# Editing a minibinder against the DNA polymerase V autoproteolytic subunit

The target is the autoproteolytic subunit of translesion error-prone DNA polymerase V.

Target sequence: MVQGTVRAGFPSPADDFSVKRHDLNELLITHPSATFFWRVRGTSMLAAGIADGDILVVNRALVPHHGDIVVAEVDNDFTVKYLHKRAGRVKLRAADPTFPDIVFEDAEAQRLVVVGVVTSTIKRFR

Starting binder sequence: MEEFPEYDGFLIKFRNGDYVFIYLKDGEWYAYYGDEEFKALPSSVRFLEIAVRIDYSPSFDLLEEILEEEEQ

The two are predicted to dock like this:
């Protein structure tokens, strides 16, 4: 919900905002039973702003589309990548072009399982 | 000089390009969203502090159980 805002001229807390839904749970979680958290390991998605140690918010109730960032299982390993899904071809693509695409041919028994769609990331800094 | 290196906090980025900064300034937690600054809810900060400590949570309900245990 997007509102036209009346800006307070001061950075002081506004009690109305503490009563209004500024709870991050409501922003992050649209499907509680289908939403889970996953720590990133590796750097293949750094150019997409996803660094080692970041937390992915993953929603498995969403249908994955071309261009989504997904958590996927490939050969018993989990990875976070762009999903490339066009013209009957499926690939997982890193944000860093030095990483090779993972290509899945046709209806071959390749073991791609899309676990869920990444809807947001949480980075801790300091 | 840069102000950001002295902040303790969280960056939450959404897939639509929106983001929320949660940060500690002068002993108080704030949230920056939509070009505005708000006082952050203590419960939201605590939620984020727990969320970043786990490797995997299969559901939001499990994360809430971890938060309850941390209160004891």
């Amino acid at each position: 919900m997007v509102q036209g805002t009346v800006r307070a001229g001061f950075p002081s807390p506004a009690d109305d905002f503490s009563v209004k839904r500024h709870d991050l749970n409501e922003l992050l979680i649209t499907h509680p039973s289908a939403t889970f958290f996953w720590r990133v390991r590796g750097t293949s998605m750094l150019a997409a702003g996803i660094a080692d140690g970041d937390i992915l918010v993953v929603n498995r109730a969403l249908v994955p589309h071309h261009g989504d960032i997904v958590v996927a299982e490939v050969d018993n390993d989990f990875t976070v990548k762009y999903l490339h899904k066009r013209a009957g071809r499926v690939k997982l693509r890193a944000a860093d072009p030095t990483f090779p695409d993972i290509v899945f041919e046709d209806a071959e028994a390749q073991r791609l399982v899309v676990v869920g769609v990444v809807t947001s990331t949480i980075k801790r800094f300091r | 000089m840069e102000e950001f290196p002295e902040y303790d906090g969280f960056l939450i980025k959404f897939r639509n390009g929106d983001y929320v900064f949660i940060y500690l300034k002068d002993g108080e937690w704030y949230a920056y969203y939509g070009d505005e600054e708000f006082k952050a809810l203590p419960s939201s900060v605590r939620f984020l502090e727990i969320a970043v400590r786990i490797d995997y949570s299969p559901s939001f309900d499990l994360l809430e159980e971890i938060l309850e245990e941390e209160e004891q």

Every structure and outcome here is a computed prediction, and none rests on a binding measurement.

## The first strand and the loop between the helices

Q: What does F10L do in the binder's first strand?

A: It is predicted to impair binding severely. Binder Phe10 lies against target Arg124, whereas the mutant cannot be placed reliably on the target. A flat ring may suit the arginine better than a branched leucine does. The starting design remains the parent, the sequence to which new edits are made.

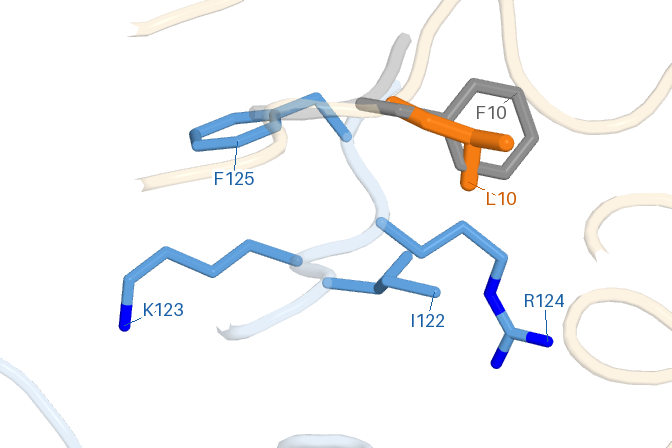
F10L beside target Ile122 to Phe125, with the old side chain gray, the new one orange and target residues blue. Throughout, dashed lines are the polar contacts of just the one model drawn; the text follows the consensus of the predictions, so the two can differ.

Q: How does S57P, in the loop between the binder's helices, fare?

A: It is predicted to improve binding, and this mutant becomes the parent. Binder Ser57 touched target Phe37 and shared a backbone hydrogen bond with it. Pro57 instead meets target Trp38, while binder Pro58 takes over both Phe37 contacts. Binder Ser44 gains a hydrogen bond to target Asp23, although two to target Arg39 disappear. Proline restricts the backbone and may settle the loop in this shifted alignment.

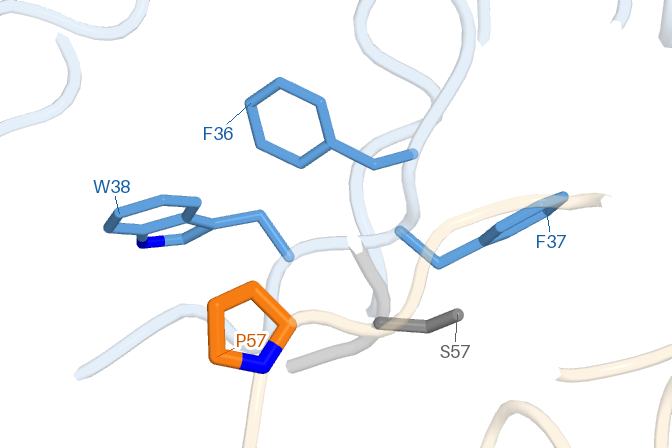
S57P with target Phe36, Phe37 and Trp38.

## The sheet and neighboring segments

Q: What follows from F38I in the fourth strand?

A: The edit is predicted to be harmful and is dropped. Binder Phe38 rests against target His22, but isoleucine contacts target Lys20 instead, and the bond from binder Ser44 to target Asp23 is lost. An aromatic ring is probably the better partner for the histidine.

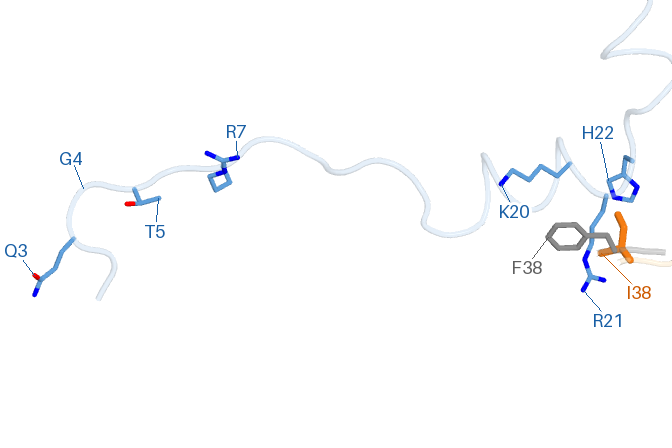
F38I near target Lys20, Arg21 and His22.

Q: F14Y adds a hydroxyl to a first-strand ring. What is the result?

A: It is predicted to be very damaging, so the parent stays. Binder Phe14 sits against target Leu27, Leu28 and Ser120. Tyrosine keeps these neighbors and adds a hydrogen bond to the Leu27 backbone, so the contacts alone do not explain the loss. Burying a polar group beside leucines may cost more than the bond repays.

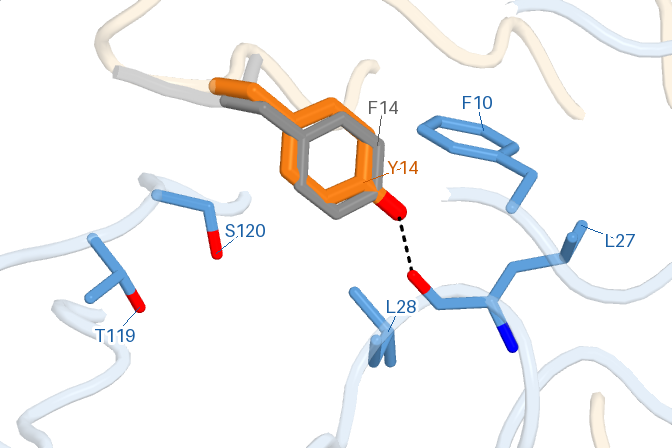
F14Y among target Leu27, Leu28, Thr119 and Ser120.

Q: What is the effect of P58M in the loop between the helices?

A: It is predicted to be advantageous, making S57P/P58M the parent. Methionine retains the backbone hydrogen bond with target Phe37 but gives up proline's packing there. Binder Ile54 now touches that ring, binder Leu48 regains target Leu24, and binder Glu49 forms a salt bridge with target Arg124. Removing the second of two consecutive prolines may free nearby residues to fit better.

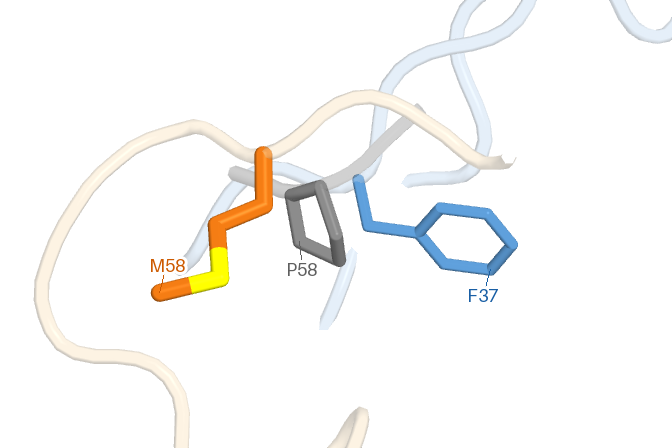
P58M next to target Phe37.

Q: How does the first helix respond to S44K?

A: Lysine is predicted to be tolerated, with no clear gain, and is not kept. Binder Ser44 touches target Leu24 and hydrogen-bonds to its backbone, while Lys44 lies against target Asn25. The exchange appears roughly even.

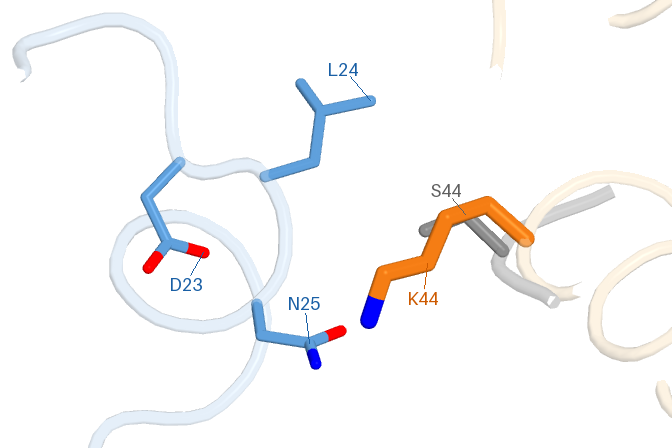
S44K alongside target Asp23, Leu24 and Asn25.

Q: What happens with Y33Q in the third strand?

A: It is predicted to leave binding about the same, and the parent stands. Binder Tyr33 has no consistent target contact here, whereas glutamine hydrogen-bonds to target His22. Such a bond may add little because it replaces bonds to water.

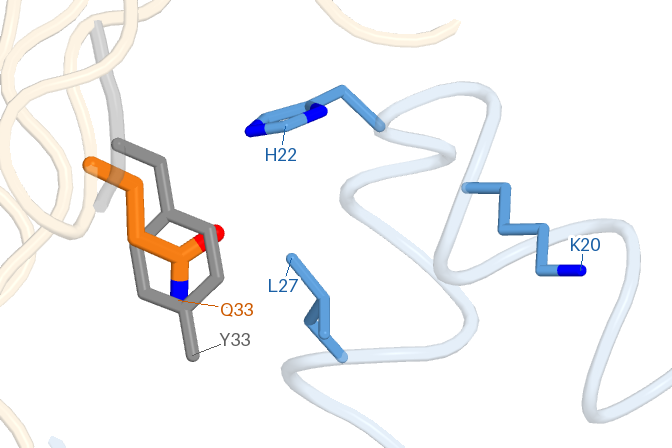
Y33Q with target Lys20, His22 and Leu27.

## The first strand and its flanking loops

Q: What does R15Q/N16D do in the loop after the first strand?

A: The pair is predicted to be harmless but no better, and is set aside. Gln15 loses arginine's salt bridge with target Asp68, keeps the packing and backbone bond with target Thr119, and also touches target Val118. Neither Asn16 nor Asp16 engages the target steadily. The salt bridge seems dispensable in this mutant, though a new backbone bond between binder Leu41 and target His22 may compensate.

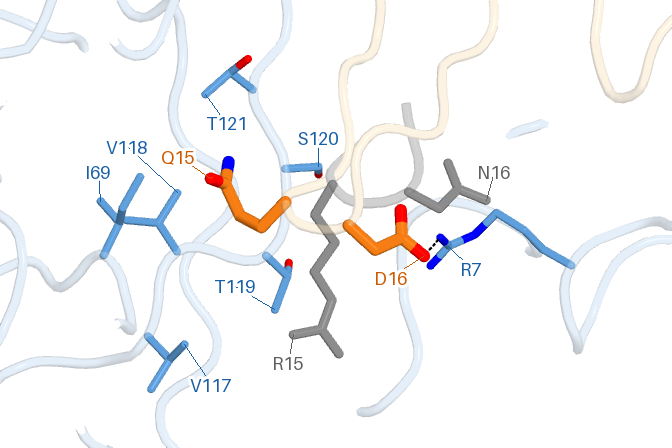
R15Q/N16D near target Val117 to Thr121.

Q: And D8P, just before that strand?

A: This edit is predicted to impair binding and is discarded. Binder Asp8 forms a salt bridge with target Arg124, while proline only grazes target Arg124, Phe125 and Arg126. The links from binder Gly9 and Glu49 to Arg124 also vanish. Both the lost charge and the constrained backbone could contribute.

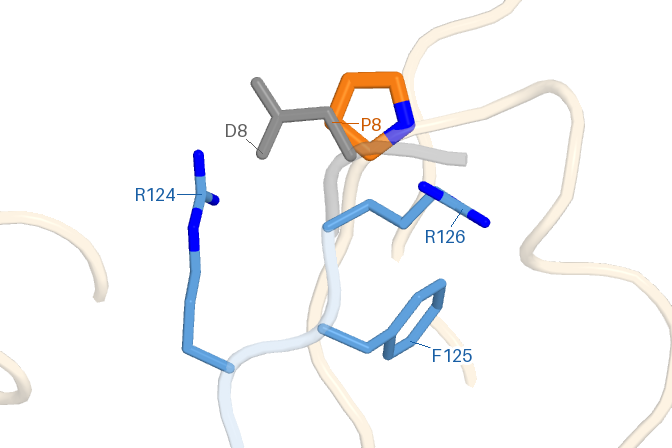
D8P beside target Arg124, Phe125 and Arg126.

Q: How does I12A/N16Q, in the first strand and the following loop, compare with the parent?

A: It is predicted to be very harmful, and neither edit is kept. Binder Ile12 fits against target Leu24, Leu28 and Ile122, but the mutant yields no dependable bound arrangement. Alanine probably leaves a hydrophobic gap. Since binder Asn16 has no steady target contact, I12A is the likelier cause, though it is not tested alone.

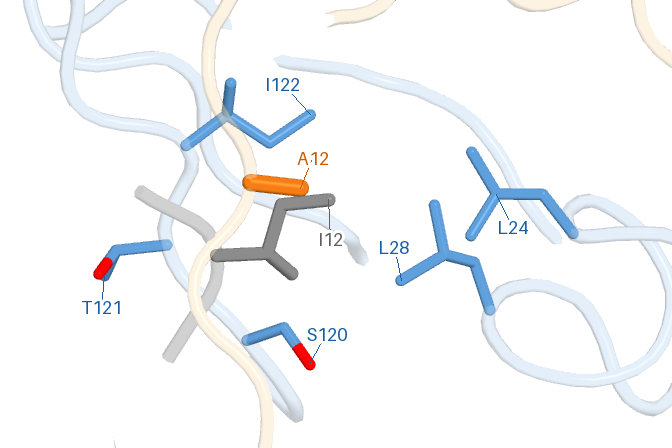
I12A among target Leu24, Leu28 and Ile122.

## The helices and the target's hydrophobic surface

Q: What comes of L63V in the second helix?

A: The smaller side chain is predicted to be tolerated without benefit, so the parent keeps Leu63. Leucine and valine both reach target Phe37, which suggests some latitude in aliphatic size here.

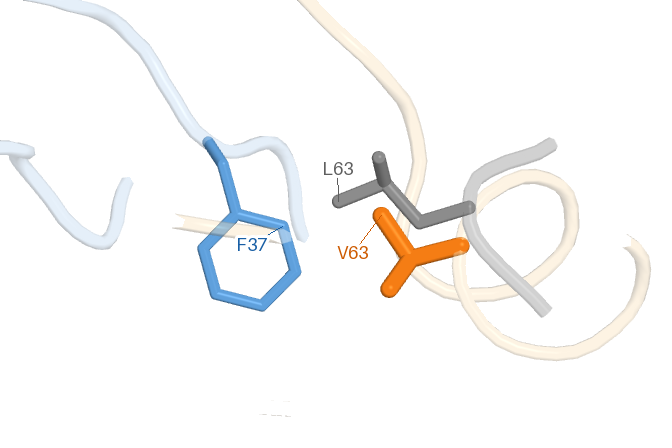
L63V with target Phe37.

Q: F47M/L63F changes a residue in each helix. How does it fare?

A: The combination is predicted to be damaging and is dropped. Binder Phe47 contacts target Phe37, whereas Met47 lies against target Leu24, Asn25 and Leu28. Binder Phe63 still meets Phe37, but binder Ile12 loses target Ile122 and binder Glu49 loses its salt bridge. The hydrophobic cluster may fit less well, though neither edit can be blamed alone.

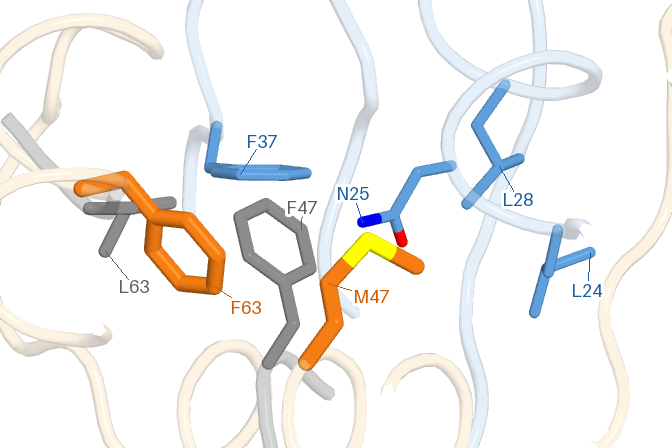
F47M/L63F near target Leu24, Asn25, Leu28 and Phe37.

Q: What about F10W/F60L, in the first strand and second helix?

A: Together they are predicted to impair binding greatly, and the parent is retained. Binder Trp10 keeps target Arg124 and adds target Ile122. Binder Leu60 holds target Ile29, Pro32 and the backbone bond with Thr35, but loses phenylalanine's packing against Thr35 and Phe37. New salt bridges from binder Asp55 to target Arg39 and Arg41 do not rescue the mutant. Tryptophan may be too bulky, leucine too small, or both.

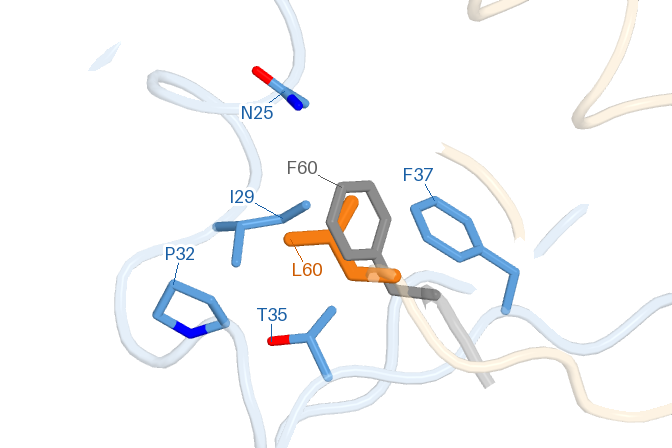
F60L among target Ile29, Pro32, Thr35 and Phe37.

Q: What is the effect of S44F/D55E, in the first helix and the loop after it?

A: The pair is predicted to be helpful and joins the parent. Binder Phe44 gives up serine's hydrogen bond and spreads across target Leu24, Asn25 and Leu28. Binder Val20 and Phe38 replace Ile22 and Leu48 against target Leu24, and binder Glu36 gains a hydrogen bond to target His22. Glu55, like Asp55, only brushes target Arg41. Covering the leucines is a plausible source of the gain, but the two edits are not tested separately.

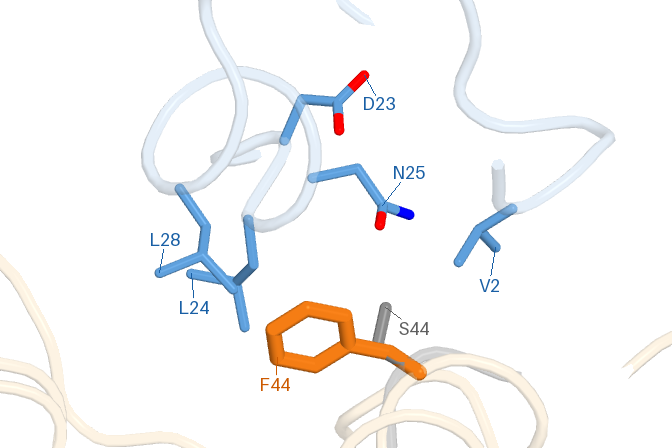
S44F beside target Asp23, Leu24, Asn25 and Leu28.

## Polar positions in the first strand and first helix

Q: What does K13T do in the first strand?

A: It is predicted to be neutral and is not adopted. Lysine and threonine make the same backbone hydrogen bond with target Thr121, so this position seems to contribute mainly through its main chain.

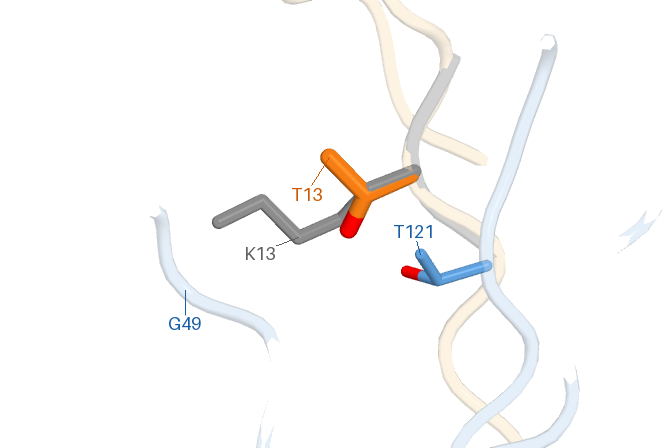
K13T with target Gly49 and Thr121.

Q: How does S43M in the first helix turn out?

A: Methionine is predicted to be harmless but no improvement, leaving the parent unchanged. Neither residue makes lasting contact with the target, so the added hydrophobic surface presumably goes unused.

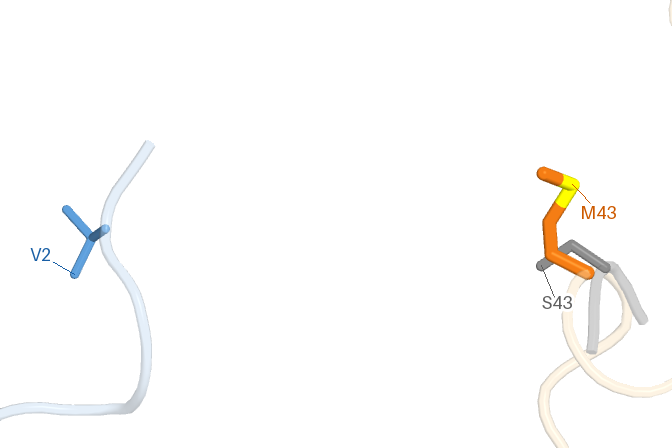
S43M with target Val2.

## The whole interface

The best design carries S44F/D55E/S57P/P58M. It is predicted to bind far better than the starting design, and its interface is modelled with confidence.

Final binder sequence: MEEFPEYDGFLIKFRNGDYVFIYLKDGEWYAYYGDEEFKALPSFVRFLEIAVRIEYPMSFDLLEEILEEEEQ

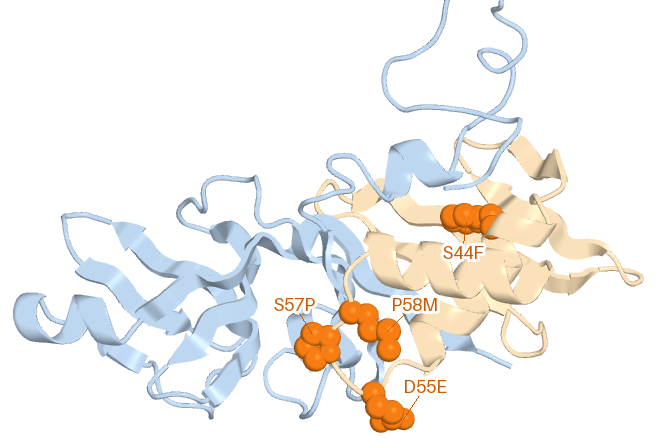
The final complex, with the target pale blue, the binder pale orange and side chains that differ from the start as orange spheres.

The predictions favor a binder whose residues 9 to 15 pair, backbone to backbone, with target Thr119 to Phe125. Along this stretch they prefer aspartate at 8 and phenylalanine at 10 for target Arg124, a substantial hydrophobic residue such as isoleucine at 12, and phenylalanine at 14 for target Leu27 and Leu28. Binder positions 13 and 15 accept the other polar side chains tried.

Elsewhere they favor binder Phe38 against target His22, Phe44 (tested with Glu55) over target Leu24 and Leu28, and Pro57 followed by Met58 beside target Phe37 and Trp38. Binder Phe47, Phe60 and either leucine or valine at 63 complete the cluster around target Phe37.

The edits to avoid are F10L, F14Y, F38I and D8P, along with the pairs I12A/N16Q, F47M/L63F and F10W/F60L. An added hydrogen bond or salt bridge does not guarantee better predicted binding, which appears to depend more on backbone pairing and closely fitted hydrophobic side chains.